# Editing a nanobody against a nuclear transport factor 2 family protein

A leucine in a surface loop, just after a proline, was the most distinctive residue of this site, offering a binder both backbone hydrogen bonds and a hydrophobic side chain. It belonged to the target, a nuclear transport factor 2 family protein from Rhabdothermincola. All structures and binding effects described here were computed, and none was measured.

Target sequence, possibly one domain of the protein: MSGPDALARRAAQRYVDAVNDADGERLLALFDEHATLLHPTGRYEGHASIRRFYEEIVFAGRARLRPGRLVAEDRTAMLEFFATSPLADADAAPLRTLDVFTVDGNGAITELVVYYL

Starting nanobody: QVQLQESGGGLVQPGGSLRLSCSASGSLSNMILVGWYRQALGKQRELVANIILGIFILYIDSVKGRFTISRDNAKNMVYLQMNSLKPEDTAVYFCNALPRANSRTGPPQRYWGQGTQVTVSS

Predicted complex (target, then binder):
């Protein structure tokens, strides 16, 4: 696959890997410098704001993402995942989410929208 | 604008218990994340416990099984029950909340309390 949907699909896959590796620098490198993260808590604009979101919530919580369905068309990818953490109780149900990735022509994420079930 | 105020800190012997309380000036039911952080002298602030989306509860390994986070939305209170306290639990404890944004168009607004000191020493 070598079209725009392949760029979006690859960005989503690399995102999951970077989060699961807790590699903040590799994660941020996936985002365009002016990218936005739209989360139920608000709009995180640019690398500094996005870094704070991941450091203070995702990495502090030691999130572990198990990917589900991934669909991509044009420069958009939609990825289900189930978020767990070793810091949660062993019987805690995972947080179910849908992430919608938009990429530019170079495959950099320009927008990430996060929905929770 | 939400304001958070912690109470219930103090001096306690190892093995003892304390219950921290955090009162909010606004509705906690609108919070995506509520939790407790702590900062020991000379250390960085670290997570202790979070409630995410009202249902997903996290504890760091060093407190799991000893600490219990809970909340009472009707009273706009968050609690941290701390049992089997150890000297390494000595720190200033901060209540923290991150609300649901109205439309996802404005910046996130994370609120912090002023902190309450917990000291565990023999």
């Amino acid at each position: 696959m070598s079209g725009p949907d392949a760029l979006a699909r690859r960005a989503a896959q690399r995102y999951v890997d970077a989060v699961n590796d807790a590699d903040g620098e590799r994660l941020l490198a996936l985002f365009d410098e002016h990218a936005t993260l739209l989360h139920p808590t608000g709009r995180y604009e640019g690398h500094a704001s996005i870094r704070r979101f991941y450091e203070e919530i995702v990495f502090a919580g030691r999130a572990r993402l198990r990917p589900g369905r991934l669909v991509a068309e044009d420069r958009t990818a939609m990825l289900e995942f189930f978020a767990t953490s070793p810091l949660a109780d062993a019987d805690a149900a995972p947080l179910r989410t849908l992430d919608v990735f938009t990429v530019d022509g170079n495959g950099a994420i320009t927008e990430l929208v996060v929905y929770y079930l | 604008q939400v304001q958070l105020q912690e109470s219930g800190g103090g001096l306690v012997q190892p093995g003892g218990s304390l219950r921290l309380s955090c009162s909010a000036s606004g509705s906690l039911s609108n919070m995506i994340l509520v939790g407790w952080y702590r900062q020991a002298l000379g250390k960085q602030r670290e997570l202790v416990a979070n409630i995410i989306l009202g249902i997903f509860i996290l504890y760091i390994d060093s407190v799991k099984g000893r600490f219990t986070i809970s909340r009472d939305n009707a009273k706009n209170m968050v609690y941290l029950q701390m049992n089997s306290l150890k000297p390494e639990d000595t720190a200033v404890y901060f209540c923290n909340a991150l609300p649901r944004a109205n439309s996802r168009t404005g910046p996130p607004q994370r609120y912090w309390g002023q902190g309450t000191q917990v000291t565990v020493s023999s």

Numbering is sequential along each chain, with no antibody scheme applied. Each variant was made from the running best, initially the starting nanobody, and compared with it.

## R to L at position 110

The binder's R110, in CDR3, formed a salt bridge with the target's E56. The predicted binding call for leucine was a large loss, and no reliable pose emerged. Leucine cannot pair with a carboxylate, so the missing charge was a likely cause.

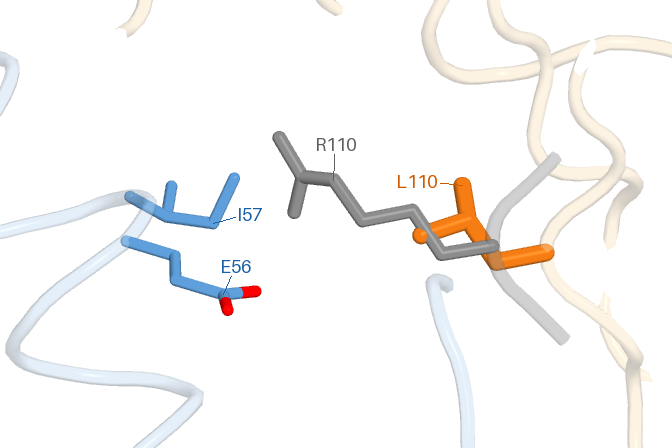
R to L at position 110 near the target's E56 and I57, with the old side chain gray, the new one orange and target residues blue. Each close-up shows one of several predicted models, with close polar atoms joined by dashes; only those that persist from model to model count as bonds in the text.

## G to Y at position 106

The binder's G106, in CDR3, made a backbone-to-backbone hydrogen bond with the target's R43. The modelled verdict on tyrosine was strongly destabilizing for binding. The complex had no dependable pose; perhaps the bulky ring disturbed the close approach of the backbones.

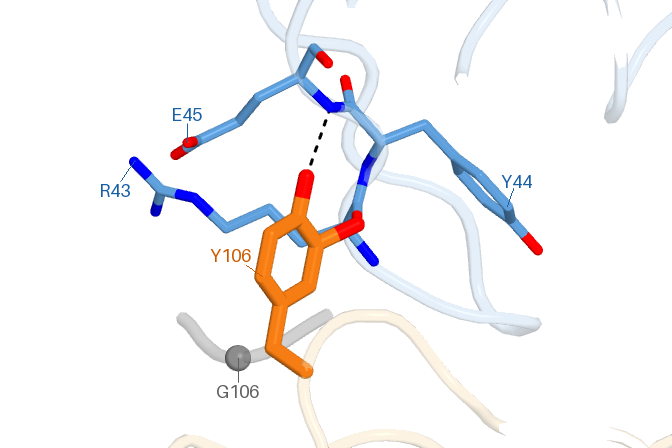
G to Y at position 106, with the target's R43, Y44 and E45.

## G to S at position 106

When serine replaced the same glycine, the backbone partner of the target's R43, predicted binding was weakened. S106 only grazed R43. The binder's P107 gained packing on the target's R43 and Y44, but its R104 left L38 and H39, and its F56 left A92. The lost backbone bond probably mattered, although the contacts did not explain why so small a side chain disrupted it.

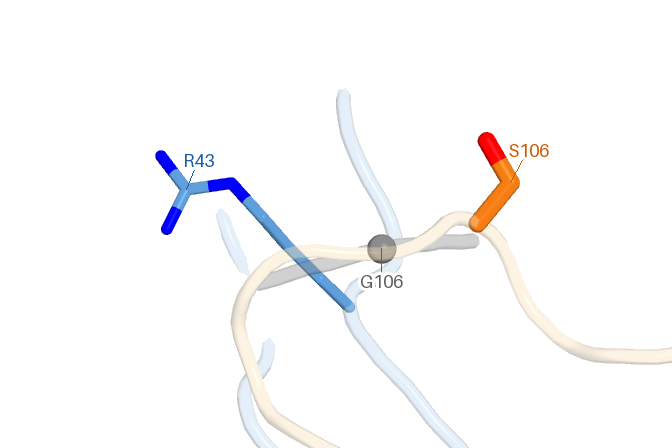
G to S at position 106, with the target's R43.

## F to I at position 56

The binder's F56, in CDR2, packed against the target's T84, A88, A92 and L95. Carrying isoleucine, the binder was expected to attach far less firmly, and its placement became uncertain. A shorter, branched side chain probably could not cover the patch as a flat ring did.

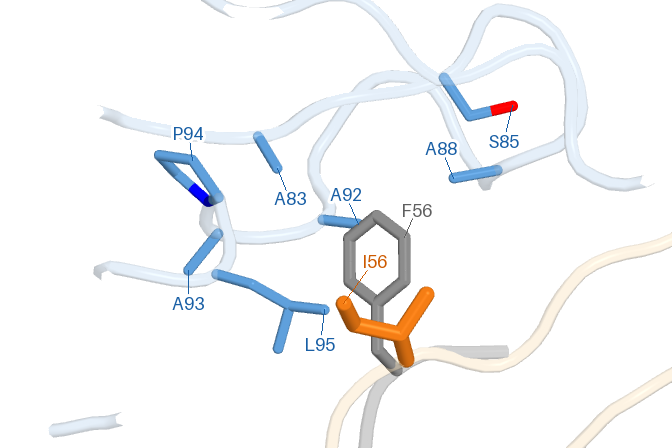
F to I at position 56, laid onto the earlier pose, with target residues including A88, A92 and L95.

## Y to N at position 59

The binder's Y59, in CDR2, hydrogen-bonded backbone to backbone with the target's L87. The computed call for asparagine was a large loss, with no trustworthy pose. Asparagine has the same backbone groups, so the contacts did not explain this. The ring may have supported the binder's own structure.

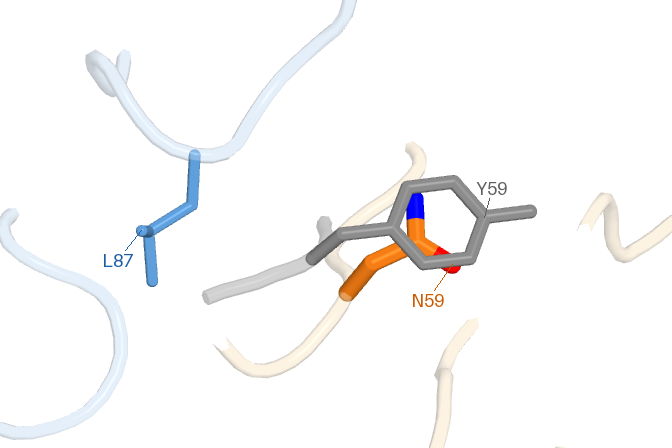
Y to N at position 59, with the target's L87.

## L to Y at position 58

The binder's L58, in CDR2, rested on the target's L87 and A88. Tyrosine was predicted to be strongly destabilizing for binding, and no convincing complex formed in the model. Its long, rigid ring may not have fitted beside the target loop.

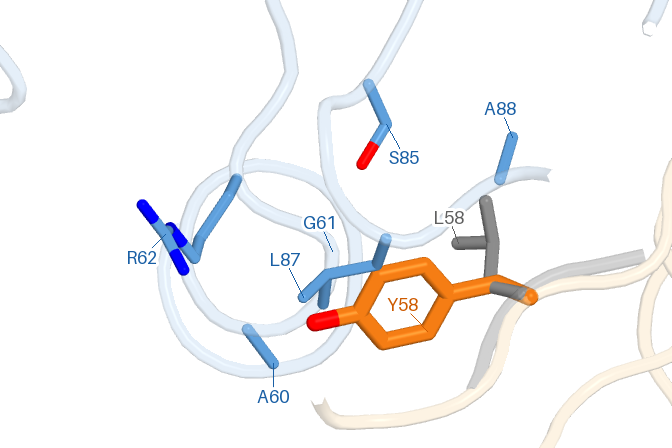
L to Y at position 58, laid onto the earlier pose, with target residues including G61, L87 and A88.

## F to Y at position 56

The binder's F56 lay against the target's T84, A88, A92 and L95. When tyrosine was introduced, predicted binding improved, and this variant became the running best. Y56 kept that packing and added a hydrogen bond to the backbone of the target's S85. The hydroxyl likely supplied a polar anchor without displacing the ring.

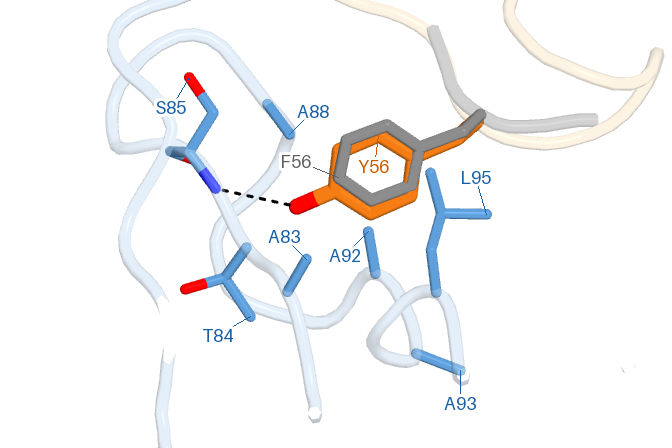
F to Y at position 56, with target residues including T84, S85, A88, A92 and L95.

## R to Y at position 110

The binder's R110 still paired with the target's E56. With tyrosine there, the binder was expected to attach much less firmly, and no pose could be trusted. Both uncharged replacements had now fared badly, suggesting that the position needed its positive charge.

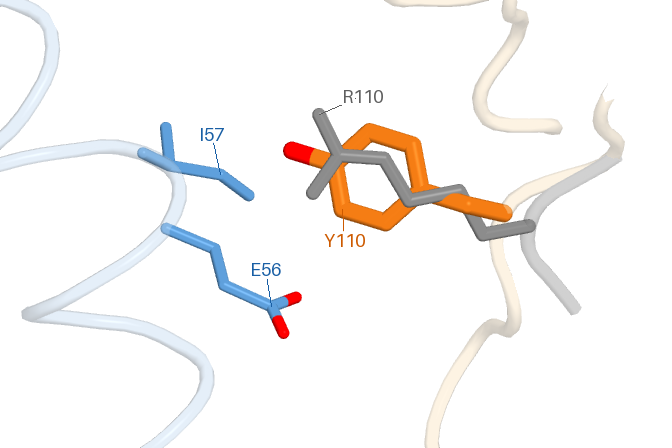
R to Y at position 110, laid onto the earlier pose, with the target's E56 and I57.

## L to F at position 58

The binder's L58 packed on the target's L87 and A88. For phenylalanine, the predicted call was a large loss, without a reliable pose. Since this ring has no hydroxyl, aromatic size or shape probably accounted for the tyrosine result too.

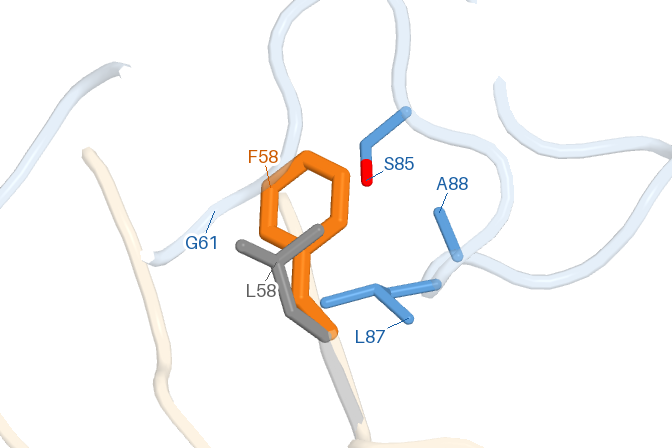
L to F at position 58, laid onto the earlier pose, with the target's G61, S85, L87 and A88.

## Y to W at position 56

The binder's Y56 covered the target's T84, A88, A92 and L95 and bonded to the S85 backbone. The modelled verdict on tryptophan was strongly destabilizing for binding. W56 packed on A83, T84, S85 and L95, giving up A88, A92 and the hydrogen bond, while the binder's I52 lost contact with L95. The patch seemed to suit a single six-membered ring.

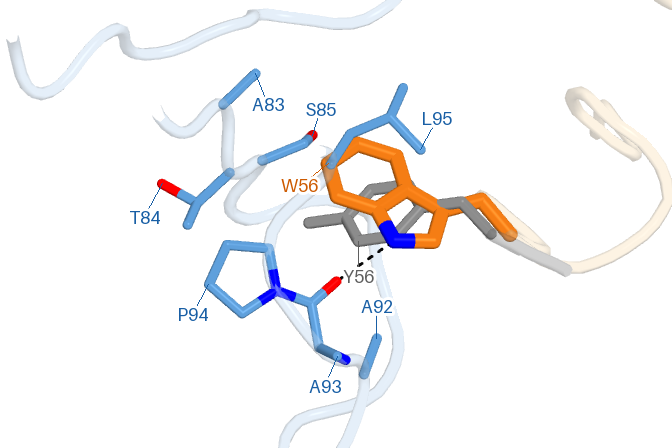
Y to W at position 56, with target residues including A83, T84, S85 and L95.

## A to V at position 101

The binder's A101, in CDR3, made a backbone-to-backbone bond with the target's P40 and packed on T41. When valine entered the running best, computed binding improved, and the edit was carried forward. V101 kept those contacts and reached G42. Elsewhere, the binder's L58 gained the target's G61, and its R104 lost a bond to the L38 backbone. Valine's extra methyl groups plausibly filled spare room.

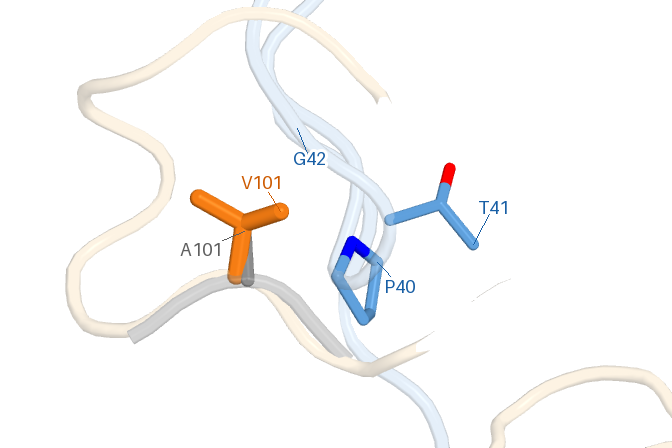
A to V at position 101, with the target's P40, T41 and G42.

## I to F at position 32

The binder's I32, in CDR1, touched the target's P40 and T41. Carrying phenylalanine, the binder was predicted to attach more firmly, making this the running best. F32 packed on the target's H39, T41 and Y116, and the binder's L98 took over from its L33 against the target's I57. The ring probably helped by reaching aromatic neighbors that isoleucine had missed.

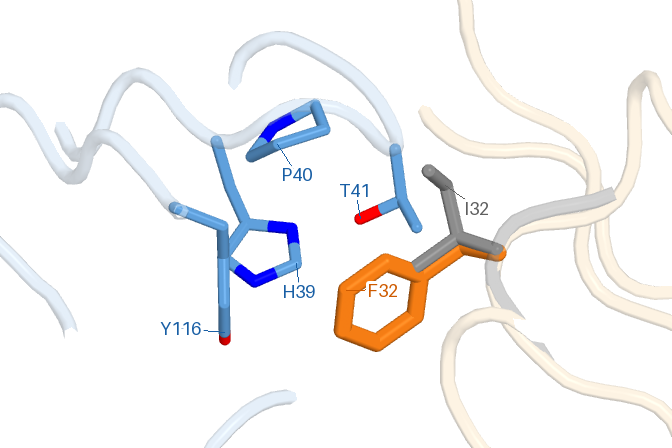
I to F at position 32, with the target's H39, P40, T41 and Y116.

## I to W at position 57

The binder's I57, in CDR2, only brushed the target's L87, A88 and D89. The predicted call for tryptophan was essentially no change, so the running best stood. W57 skimmed L87 and A88, and the binder's Y56 lost the target's A92. The added bulk apparently found little to pack against.

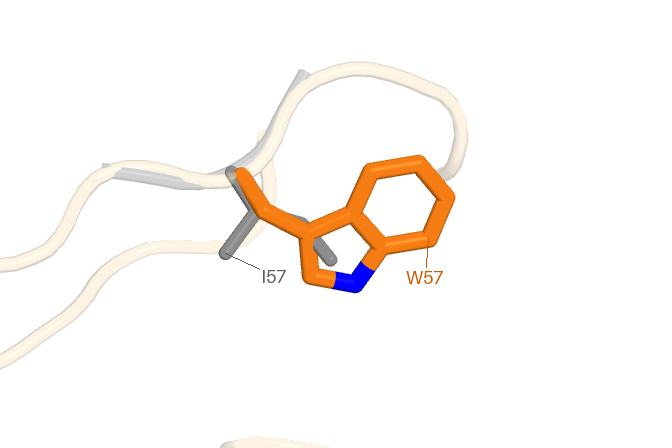
Close-up of I to W at position 57.

## G to E at position 106

The binder's G106 still held the backbone of the target's R43. Glutamate was computed to be about neutral for binding and was not adopted at this step. E106 preserved the backbone bond, while the binder's V101 lost the target's G42. Glycine was therefore not indispensable in this background; keeping the bond seemed to matter more than side-chain size.

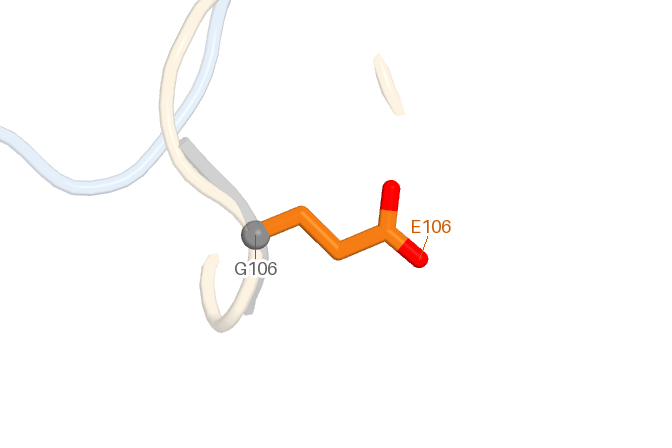
Close-up of G to E at position 106.

## T to N at position 105

The binder's T105, in CDR3, made slight contact with the target's R43. When asparagine was introduced, predicted binding was essentially unchanged, and the running best stayed. N105 had no persistent target contact, and the binder's K64 stopped packing on the target's L87. Position 105 probably contributed little.

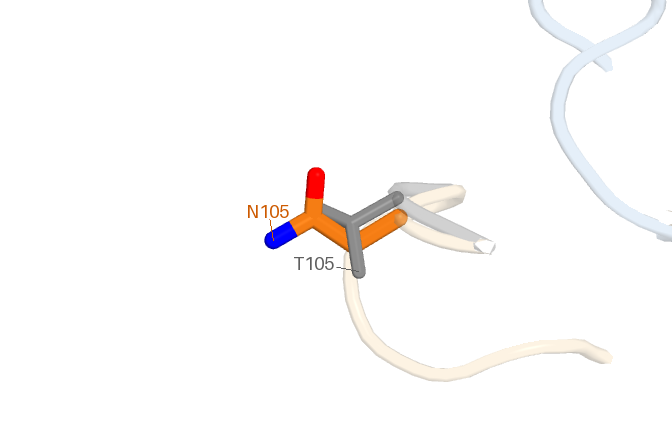
Close-up of T to N at position 105.

## I to R at position 55, L to I at 98, R to I at 104 and G to E at 106

In CDR2, the binder's I55 packed on the target's L95. In CDR3, L98 lay on the target's T41 and I57, and G106 bonded to the R43 backbone. The binder's R104 packed on the target's L38, H39, P40 and Y115 and bonded to the backbones of L38 and V114.

Carrying all four edits, the binder was expected to attach more firmly, and it became the running best. R55 kept L95 and added a hydrogen bond to the target's L117 backbone. I98 and E106 retained their predecessors' contacts, while I104 traded the arginine's contacts for a backbone hydrogen bond to R43. The new bonds may have helped, but no single edit could be credited, and E106 alone had been about neutral.

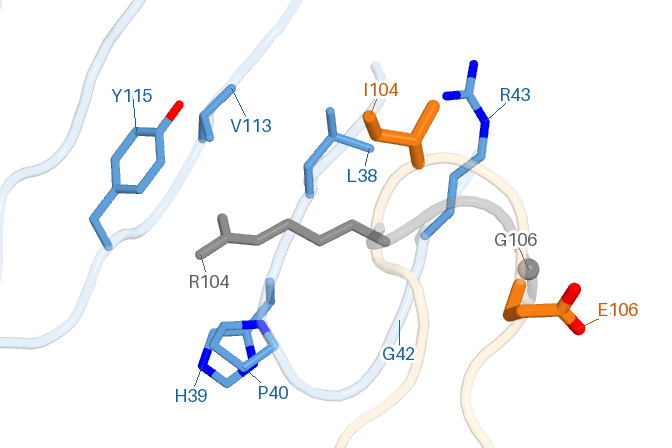
R to I at position 104 and G to E at position 106, with target residues including L38, H39, P40, R43 and Y115.

## I to L at position 52

The binder's I52, in CDR2, packed on the target's L95. The modelled binding call for leucine was no real change, and the edit was not kept. L52 held the same contact, and the binder's L53 also reached L95. Either aliphatic shape appeared to serve.

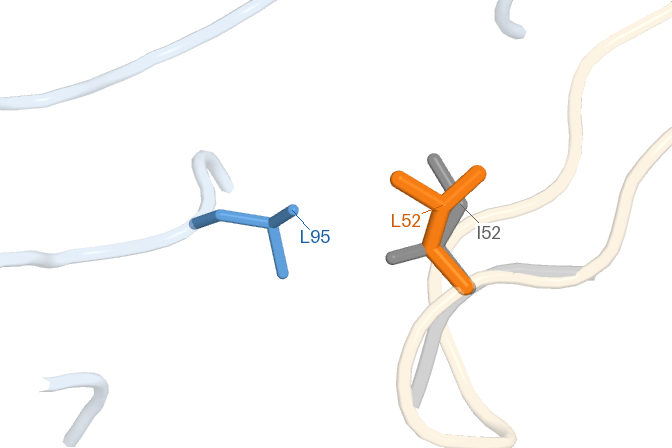
I to L at position 52, with the target's L95.

## L to F at position 53

The binder's L53, in CDR2, rested on the target's Y116. The predicted verdict on phenylalanine was roughly neutral for binding, leaving the running best in place. F53 still packed on Y116, and the binder's S103 gained the target's G42. A ring apparently offered no advantage over leucine here.

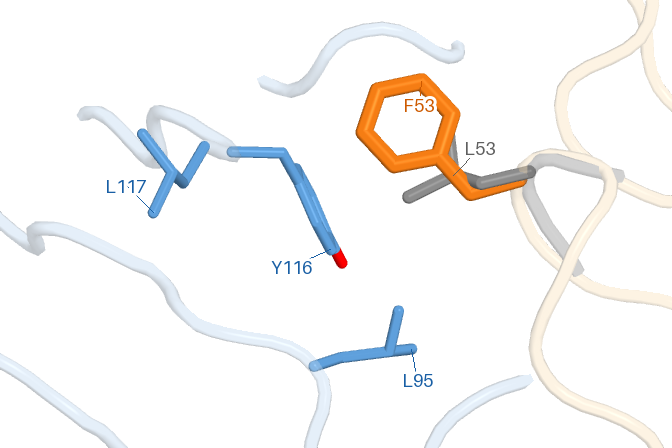
L to F at position 53, with the target's L95, Y116 and L117.

## The resulting design

The overall best was the four-edit variant, which differed from the start by F32, R55, Y56, I98, V101, I104 and E106. It was predicted to bind far better than the starting nanobody, with a confidently modelled interface.

Final sequence: QVQLQESGGGLVQPGGSLRLSCSASGSLSNMFLVGWYRQALGKQRELVANIILGRYILYIDSVKGRFTISRDNAKNMVYLQMNSLKPEDTAVYFCNAIPRVNSITEPPQRYWGQGTQVTVSS

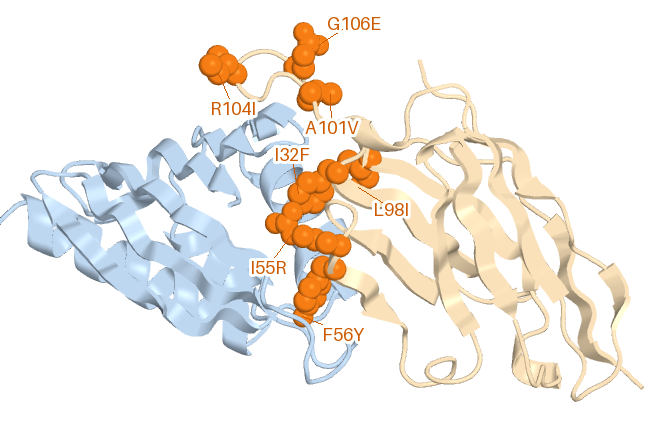
The whole final complex, with the target pale blue, the binder pale orange and side chains that differ from the start as orange spheres.

## What this target wants from a binder

Along the target's loop around L87, the predictions favored tyrosine at binder position 56, packing toward L95 and bonding to the S85 backbone, with leucine at 58 and tyrosine at 59. The binder's framework residues D61 and K64 met the target's R62 and the P86–L87 backbone, though neither was varied.

Around the target's H39 to R43, the predictions favored phenylalanine at binder position 32, valine at 101 and an intact backbone bond from 106, with glycine or glutamate there. Arginine was preferred at 110, opposite the target's E56. The binder's R55, I98, I104 and E106 were favored only as a group, while positions 52, 53, 57 and 105 tolerated the replacements tried without gain.

The edits to avoid, by these predictions, were uncharged residues at binder position 110, aromatic rings at 58, isoleucine or tryptophan at 56, asparagine at 59, and serine or tyrosine at 106.